Client: The target is the mRNA interferase HigB from Desulfovibrionales: MAGMNVLSRKTLNCYCEKYAEARGNLLAWYDLVSKKRYANHAELKKDFPSADHIGGTRYVFNIKGNNFRLIVWIRFEVGQMYVKWFGTHAEYDKIKAAEVPYDDPCH

The starting nanobody is: QVQLQESGGGLVEAGGSLRLSCLGSGLISSLAIMGWFRQAPGKEREFVASIISADGSTNYADSVKGRFTISRDNAKNTVYLQMSSLKPEDTAVYYCAGFEEYSPVVWGQGTQVTVSS

In silico complex, binder last:
Amino acid sequence: MAGMNVLSRKTLNCYCEKYAEARGNLLAWYDLVSKKRYANHAELKKDFPSADHIGGTRYVFNIKGNNFRLIVWIRFEVGQMYVKWFGTHAEYDKIKAAEVPYDDPCH
Amino acid sequence: QVQLQESGGGLVEAGGSLRLSCLGSGLISSLAIMGWFRQAPGKEREFVASIISADGSTNYADSVKGRFTISRDNAKNTVYLQMSSLKPEDTAVYYCAGFEEYSPVVWGQGTQVTVSS
């Protein structure tokens, strides 16, 4: 079975350019989730113990320890992940994670 | 509430092409992601292609990259799957799906694609 479909690699590449020190860690996250299907949050936490459910279908991941936060909208029933926002811990403290719109880092 | 209806399936020889259409009864631009999935007999439904409403970005299953193209025509309220270089392995029922953050996944009823050798 194919892994999760991450929307999109283009979005992640733009974040990698914006946050160069997180590139390796963010791409490692991408590689892992792209190769493994998760049926629910409990399965996800086995690989990502610090991942938390924010509300609705939104989840937050720690990237490069506590230094960065990745907000992902996940539809487990169809294996889809939509990258909504990525930034530093300090930037994350300034937003309402459950409500932040798609950030569009390439534009 | 958006409803989705696929069309364009049929029988085609290996190496041939087909274009599937997915027409919405309400604005498909209200769905954050549109996608195509397929299910062959005895197998689980699998992801084929997706397109993001916000920026038009696309993504494809490895098995179809370079052969299939997803596109959207908002004026016609339709998502397409252009399939080329078809293989017997592509034989399946193809489903259109739409996703948003807070509602159940919207599925079409499916259209059969059969690729003969």

Where do they meet?

Consultant: The site spans target strands bearing Asn5, Leu7, Arg58, Trp73, Arg75, Gln80 and Tyr82, plus nearby loops and helical residues. All three binder CDRs reach it, while framework Phe37 and Trp107 lie against target Val78. Numbering is sequential along each chain. Every structure and binding effect here is predicted, not measured.

Client: What happens with serine 50 to asparagine and isoleucine 52 to leucine, in CDR2?

Consultant: The variant is predicted to be neutral. Asn50 keeps the hydrogen bond to target Asn5, adds one to Gln80 and touches Leu7, while Leu52 still covers target Leu7 and Tyr82. Binder Asn59 loses its bond to Asn5, perhaps cancelling the gains. The start remains the baseline.

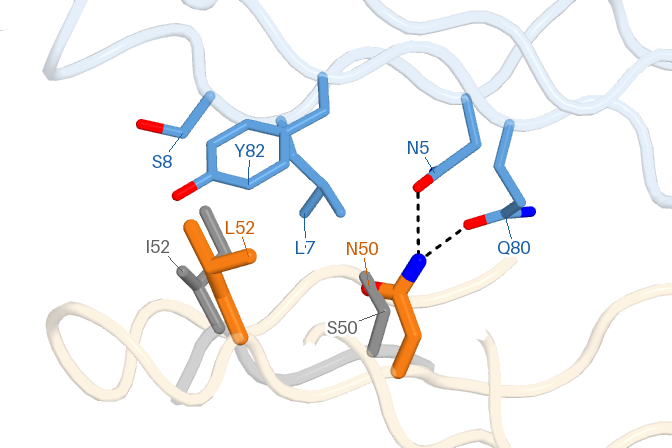
Serine 50 to asparagine and isoleucine 52 to leucine near target Asn5, Leu7 and Tyr82, with old side chains gray, new ones orange and target residues blue. The close-ups each come from a single predicted structure, whose polar contacts are dashed; the text counts only contacts that most of the models share.

Client: And isoleucine 52 to leucine with serine 57 to threonine, also in CDR2?

Consultant: It ranks about level. Leucine preserves the same hydrophobic packing, and binder Thr57, like the serine, only grazes target Ser8.

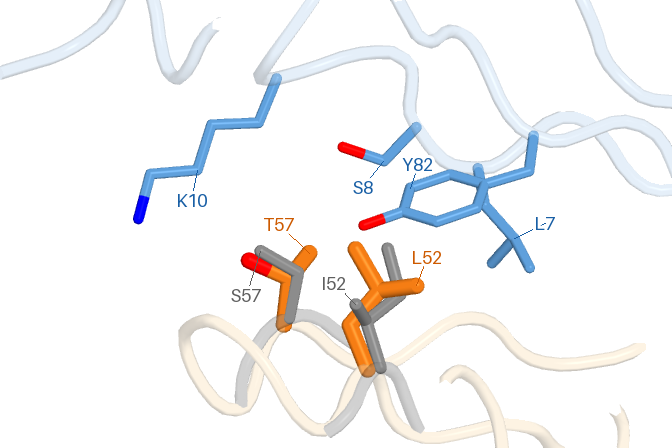
Isoleucine 52 to leucine and serine 57 to threonine beside target Leu7, Ser8 and Tyr82.

Client: Asparagine 59 to glutamine in CDR2, with serine 103 to arginine in CDR3?

Consultant: No real change is predicted. The longer Gln59 still bonds to target Asn5 and also reaches Leu7 and the backbone of Val6 and Arg9. Arg103 retains its backbone bond to target Arg75, but binder Val105 leaves target Val78. The extra bonds bring no net reward.

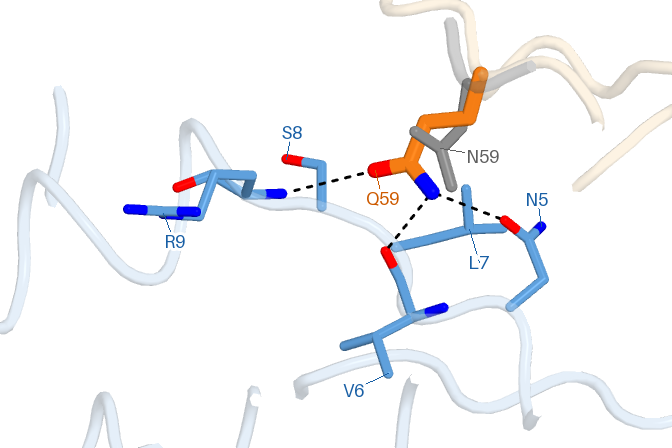
Asparagine 59 to glutamine near target Asn5, Val6, Leu7 and Arg9.

Client: Alanine 32 to isoleucine in CDR1, with tyrosine 102 to tryptophan in CDR3?

Consultant: The predicted effect is strongly negative. The original residues rest against target Trp73 and Gly56, respectively. Both replacements are bulkier, so crowding is plausible, but the variant has no reliable pose to inspect.

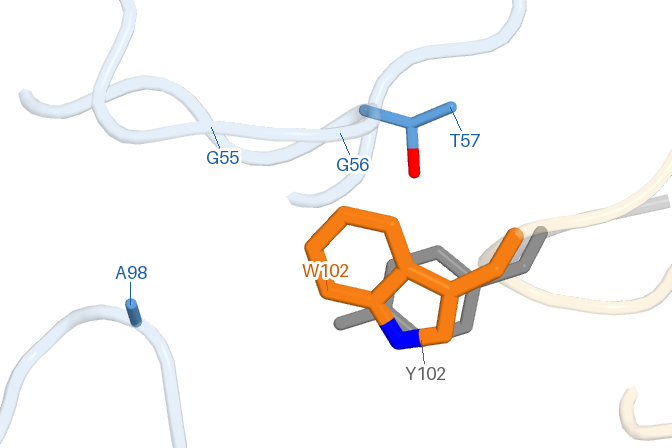
Tyrosine 102 to tryptophan near target Gly56 and Thr57.

Client: Isoleucine 52 to valine with serine 103 to aspartate?

Consultant: This pair is predicted to be neutral. The smaller valine still reaches target Leu7 and Tyr82. Asp103 keeps the backbone bond to target Arg75 without forming a salt bridge, and binder Glu101 gains a backbone bond there too.

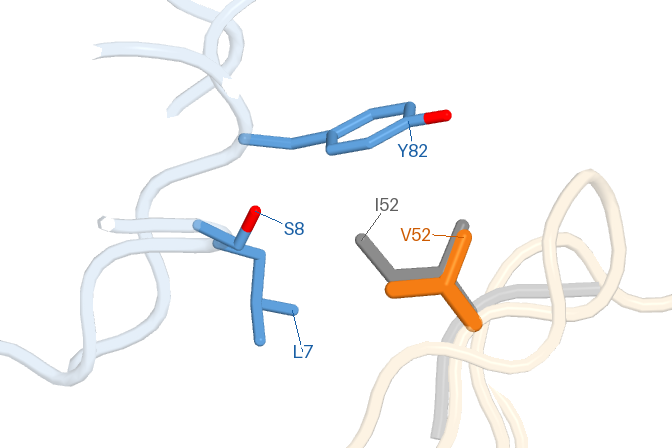
Isoleucine 52 to valine beside target Leu7 and Tyr82.

Client: Asparagine 59 to aspartate with tyrosine 102 to aspartate?

Consultant: That ranks better and becomes the baseline. Where tyrosine leans on target Gly56, Asp102 hydrogen-bonds to the side chain and backbone of target Thr57. Binder Glu101 gains a salt bridge to target Lys84, and binder Phe99 meets target Arg75. Binder Asp59 and Ser50, however, lose their bonds to target Asn5. A short carboxylate seems to suit the Thr57 loop, though the two mutations cannot be credited separately.

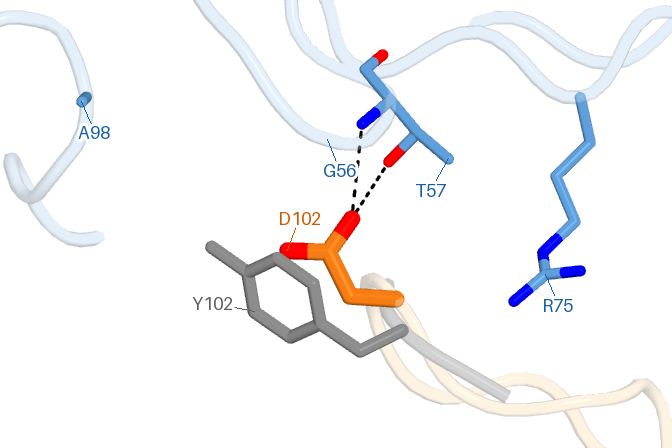
Tyrosine 102 to aspartate near target Gly56, Thr57 and Arg75.

Client: Aspartate 55 to valine in CDR2, with proline 104 to serine in CDR3?

Consultant: The variant is predicted to be deleterious. Valine removes a like-charge pairing with target Asp104 and contacts target Tyr102, but binder Ala54 loses that ring. Ser104, like proline, hardly reaches target Arg75, while binder Phe99 and Val105 come away from it. Losing proline's rigidity may loosen CDR3.

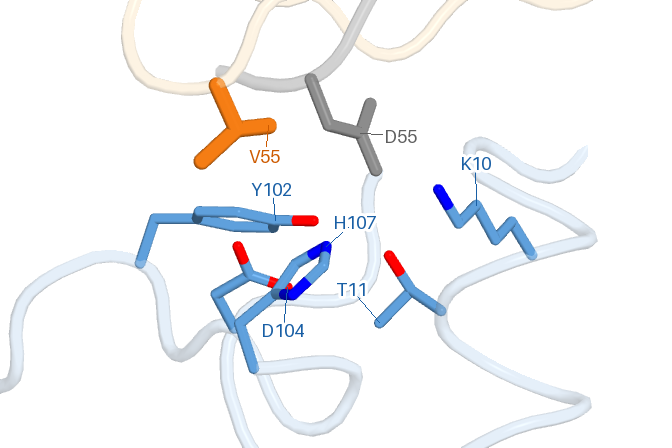
Aspartate 55 to valine near target Tyr102 and Asp104.

Client: Serine 103 to threonine alone?

Consultant: It ranks worse. The backbone bond to target Arg75 survives, yet binder Phe99 and Val105 stop packing against that arginine. The added branch may disturb the loop's fit in this baseline.

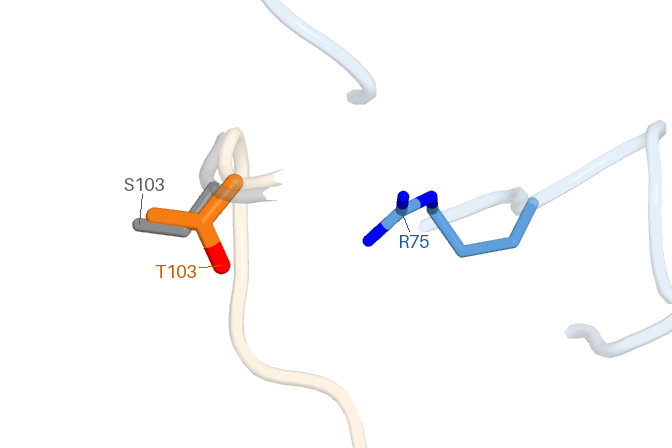
Serine 103 to threonine beside target Arg75.

Client: Aspartate 55 to serine with aspartate 102 to glutamate?

Consultant: The predicted effect is negative. Ser55 escapes target Asp104's charge but makes no lasting contact. Glu102 lies against target Gly56 and loses the aspartate's bonds to target Thr57. The charge at 102 is unchanged, so length may matter, although Ser55 could contribute.

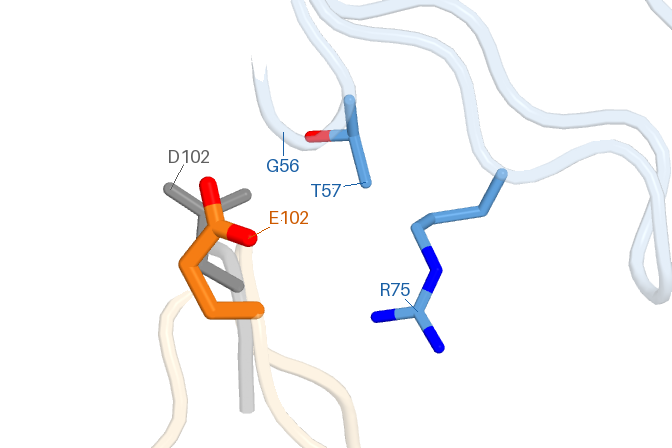
Aspartate 102 to glutamate near target Gly56 and Thr57.

Client: What about isoleucine 52 to leucine by itself?

Consultant: It is predicted to be deleterious. Leucine no longer holds target Leu7 and Tyr82, and binder Phe99 and Val105 lose target Arg75. The earlier leucine variants keep the Leu7 and Tyr82 contacts, so tolerance apparently depends on the surrounding sequence.

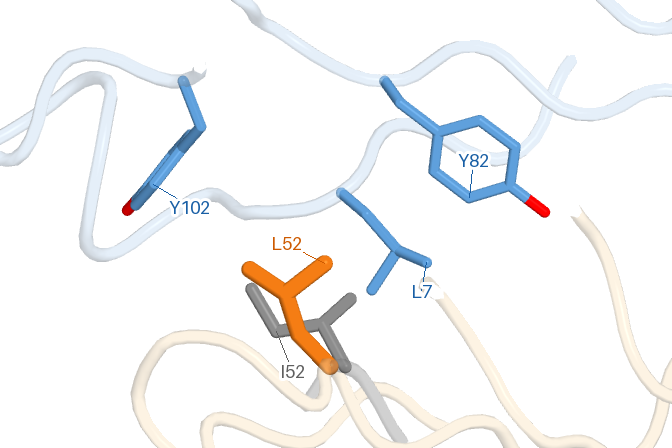
Isoleucine 52 to leucine near target Leu7 and Tyr82.

Client: Alanine 32 to tryptophan with glutamate 101 to tyrosine in CDR3?

Consultant: This ranks far worse, with no dependable pose. Tyrosine cannot replace glutamate's salt bridges to target Arg58 and Lys84, and tryptophan may not fit where alanine meets target Trp73. Either could be responsible.

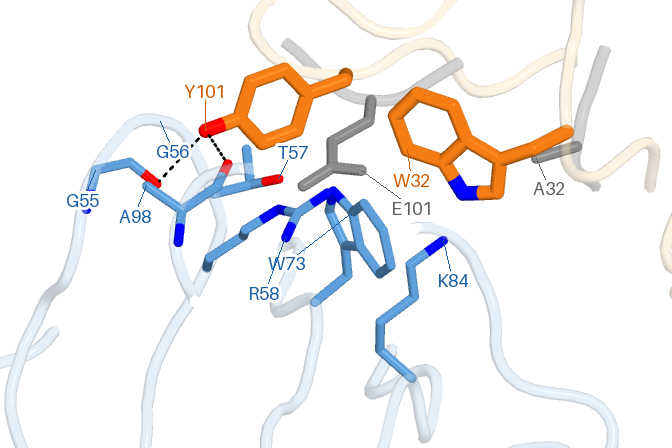
Glutamate 101 to tyrosine and alanine 32 to tryptophan near target Arg58, Trp73 and Lys84.

Client: Alanine 54 to glycine in CDR2?

Consultant: The predicted effect is negative. Alanine's methyl sits against target Tyr102, and glycine gives up that contact. The more flexible backbone may add to the cost.

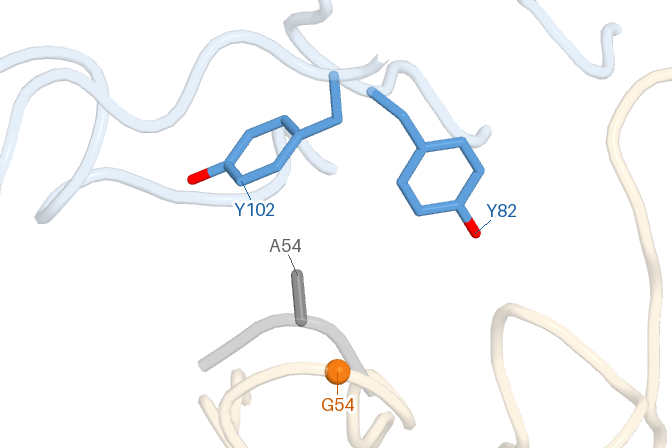
Alanine 54 to glycine near target Tyr82 and Tyr102.

Client: Serine 103 to aspartate on its own?

Consultant: It ranks worse, unlike its earlier pairing with Val52. The backbone still bonds to target Arg75, no salt bridge appears, and binder Phe99 loses contact with the arginine. As with threonine, a neighbour's packing may be what suffers.

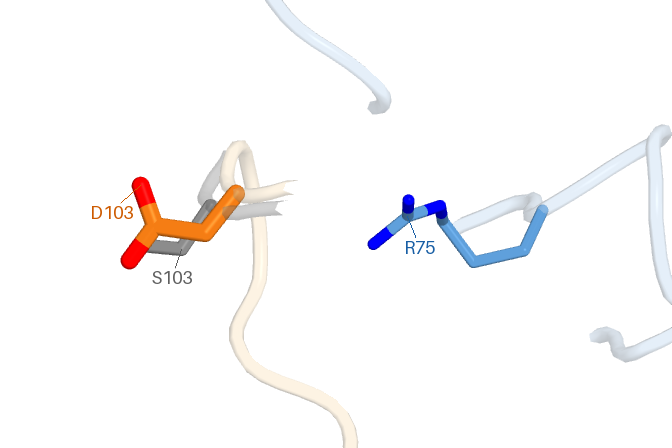
Serine 103 to aspartate beside target Arg75.

Client: Serine 50 to arginine with isoleucine 52 to threonine?

Consultant: The pair is predicted to be strongly deleterious and yields no trustworthy pose. Both original residues touch target Leu7, and Ile52 also meets Tyr82. A long charged side chain and a polar one presumably suit that hydrophobic patch poorly.

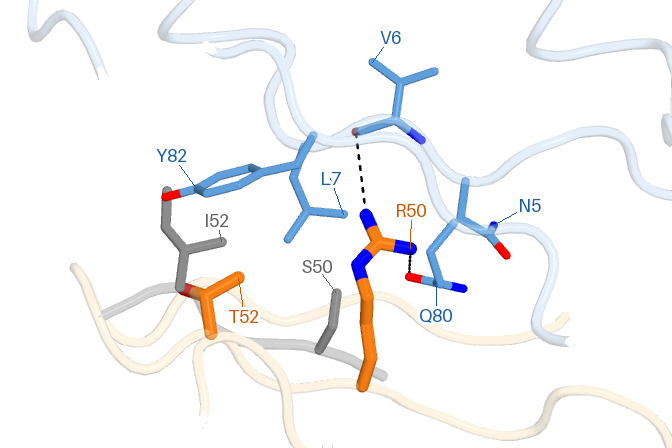
Serine 50 to arginine and isoleucine 52 to threonine near target Asn5, Leu7 and Tyr82.

Client: Serine 57 to tyrosine, with glutamate 100 to alanine in CDR3?

Consultant: That ranks worse. Tyr57 packs against target Ser8 and Lys10, which serine only brushes, and Ala100 keeps the backbone bond to target Arg75. However, binder Ser50, Ala54 and Phe99 lose packing on target Leu7, Tyr102 and Arg75, respectively, which may outweigh the new contact.

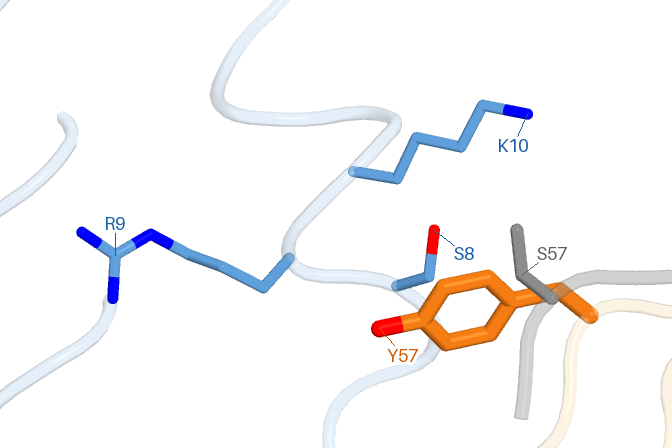
Serine 57 to tyrosine beside target Ser8, Arg9 and Lys10.

Client: Isoleucine 33 to valine in CDR1?

Consultant: It is predicted to be strongly beneficial and becomes the baseline. Valine keeps target Leu7, Trp73 and Tyr82 while releasing Gln80. Binder Ser50 trades its Leu7 contact for a restored bond to target Asn5, and binder Asp59 now touches target Ser8 and bonds to the Arg9 backbone. Removing a methyl group probably lets CDR2 settle better against the target.

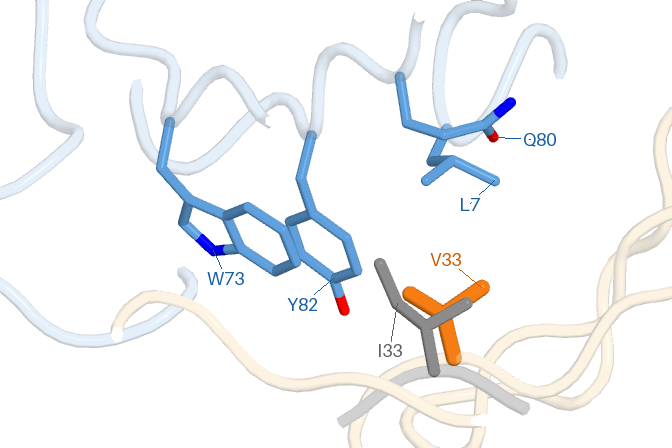
Isoleucine 33 to valine among target Leu7, Trp73, Gln80 and Tyr82.

Client: Phenylalanine 99 to alanine with glutamate 101 to aspartate, both in CDR3?

Consultant: The predicted effect is strongly negative. Ala99 touches target Trp73 and Arg75 but loses the ring's contacts with Leu7 and Gln80. Asp101 keeps the salt bridge to target Arg58 and adds backbone bonds, yet no longer packs on Arg58 or Trp73. Binder Val33 also loses target Tyr82. Shrinking both residues likely leaves the centre underfilled.

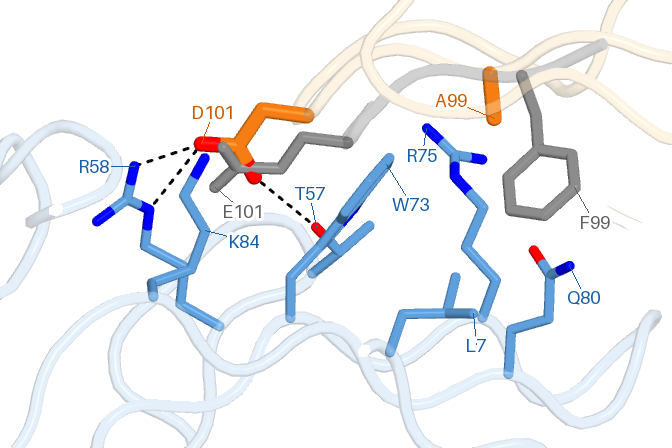
Glutamate 101 to aspartate and phenylalanine 99 to alanine near target Leu7, Arg58, Trp73 and Gln80.

Client: Aspartate 55 to asparagine with aspartate 102 to glutamine?

Consultant: It ranks far worse. Asn55 sheds the charge near target Asp104 but scarcely meets target Tyr102. Gln102 loses the bonds to target Thr57 and only skims Gly56. Binder Val33 and Ile52 leave target Leu7, and Ser50 loses its Asn5 bond, suggesting a wider shift that cannot be assigned to either mutation.

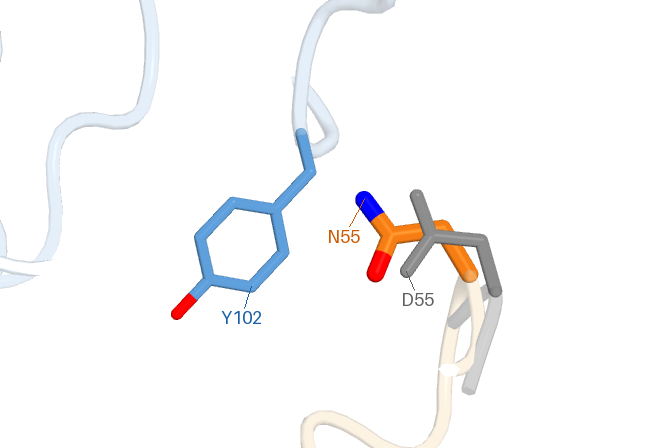
Aspartate 55 to asparagine near target Tyr102, with the old binder laid onto the new pose.

Client: Which design comes out best overall?

Consultant: The one carrying isoleucine 33 to valine, asparagine 59 to aspartate and tyrosine 102 to aspartate. It ranks far better than the start, with a confidently predicted interface: QVQLQESGGGLVEAGGSLRLSCLGSGLISSLAVMGWFRQAPGKEREFVASIISADGSTDYADSVKGRFTISRDNAKNTVYLQMSSLKPEDTAVYYCAGFEEDSPVVWGQGTQVTVSS

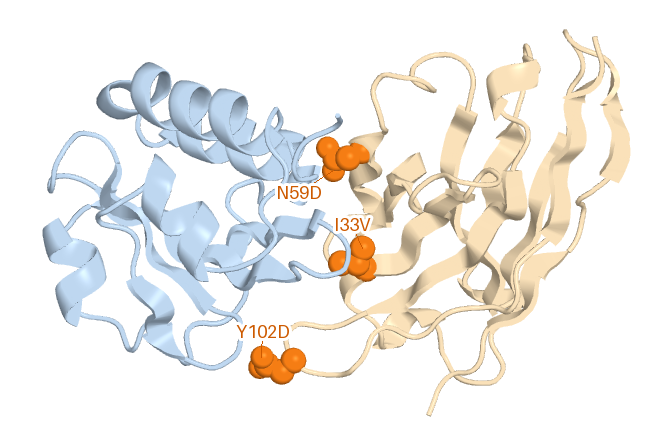
The final complex, with the target pale blue, the binder pale orange and side chains that differ from the start as orange spheres.

Client: So what does this target want from a binder?

Consultant: The predictions favor closely fitted hydrophobic side chains over target Leu7, Trp73 and Tyr82, supplied by binder Val33, Ile52 and Phe99. Binder Ala54 rests on target Tyr102, and the framework aromatics cover target Val78.

Around that centre, they favor binder Glu101 at target Arg58, a short Asp102 at target Thr57, and binder Ser50 and Asp59 along target Asn5 to Arg9. CDR3 holds target Arg75 through backbone bonds, with serine preferred at 103 once the aspartates are in place.

Variants that enlarge binder position 32, put arginine and threonine at 50 and 52, shrink 99 and 101, or lengthen Asp102 all rank worse, though each involves paired mutations. The same goes for replacing binder Asp55, despite its like-charged neighbour. Above all, avoid adding bulk or contacts at the expense of the existing fit.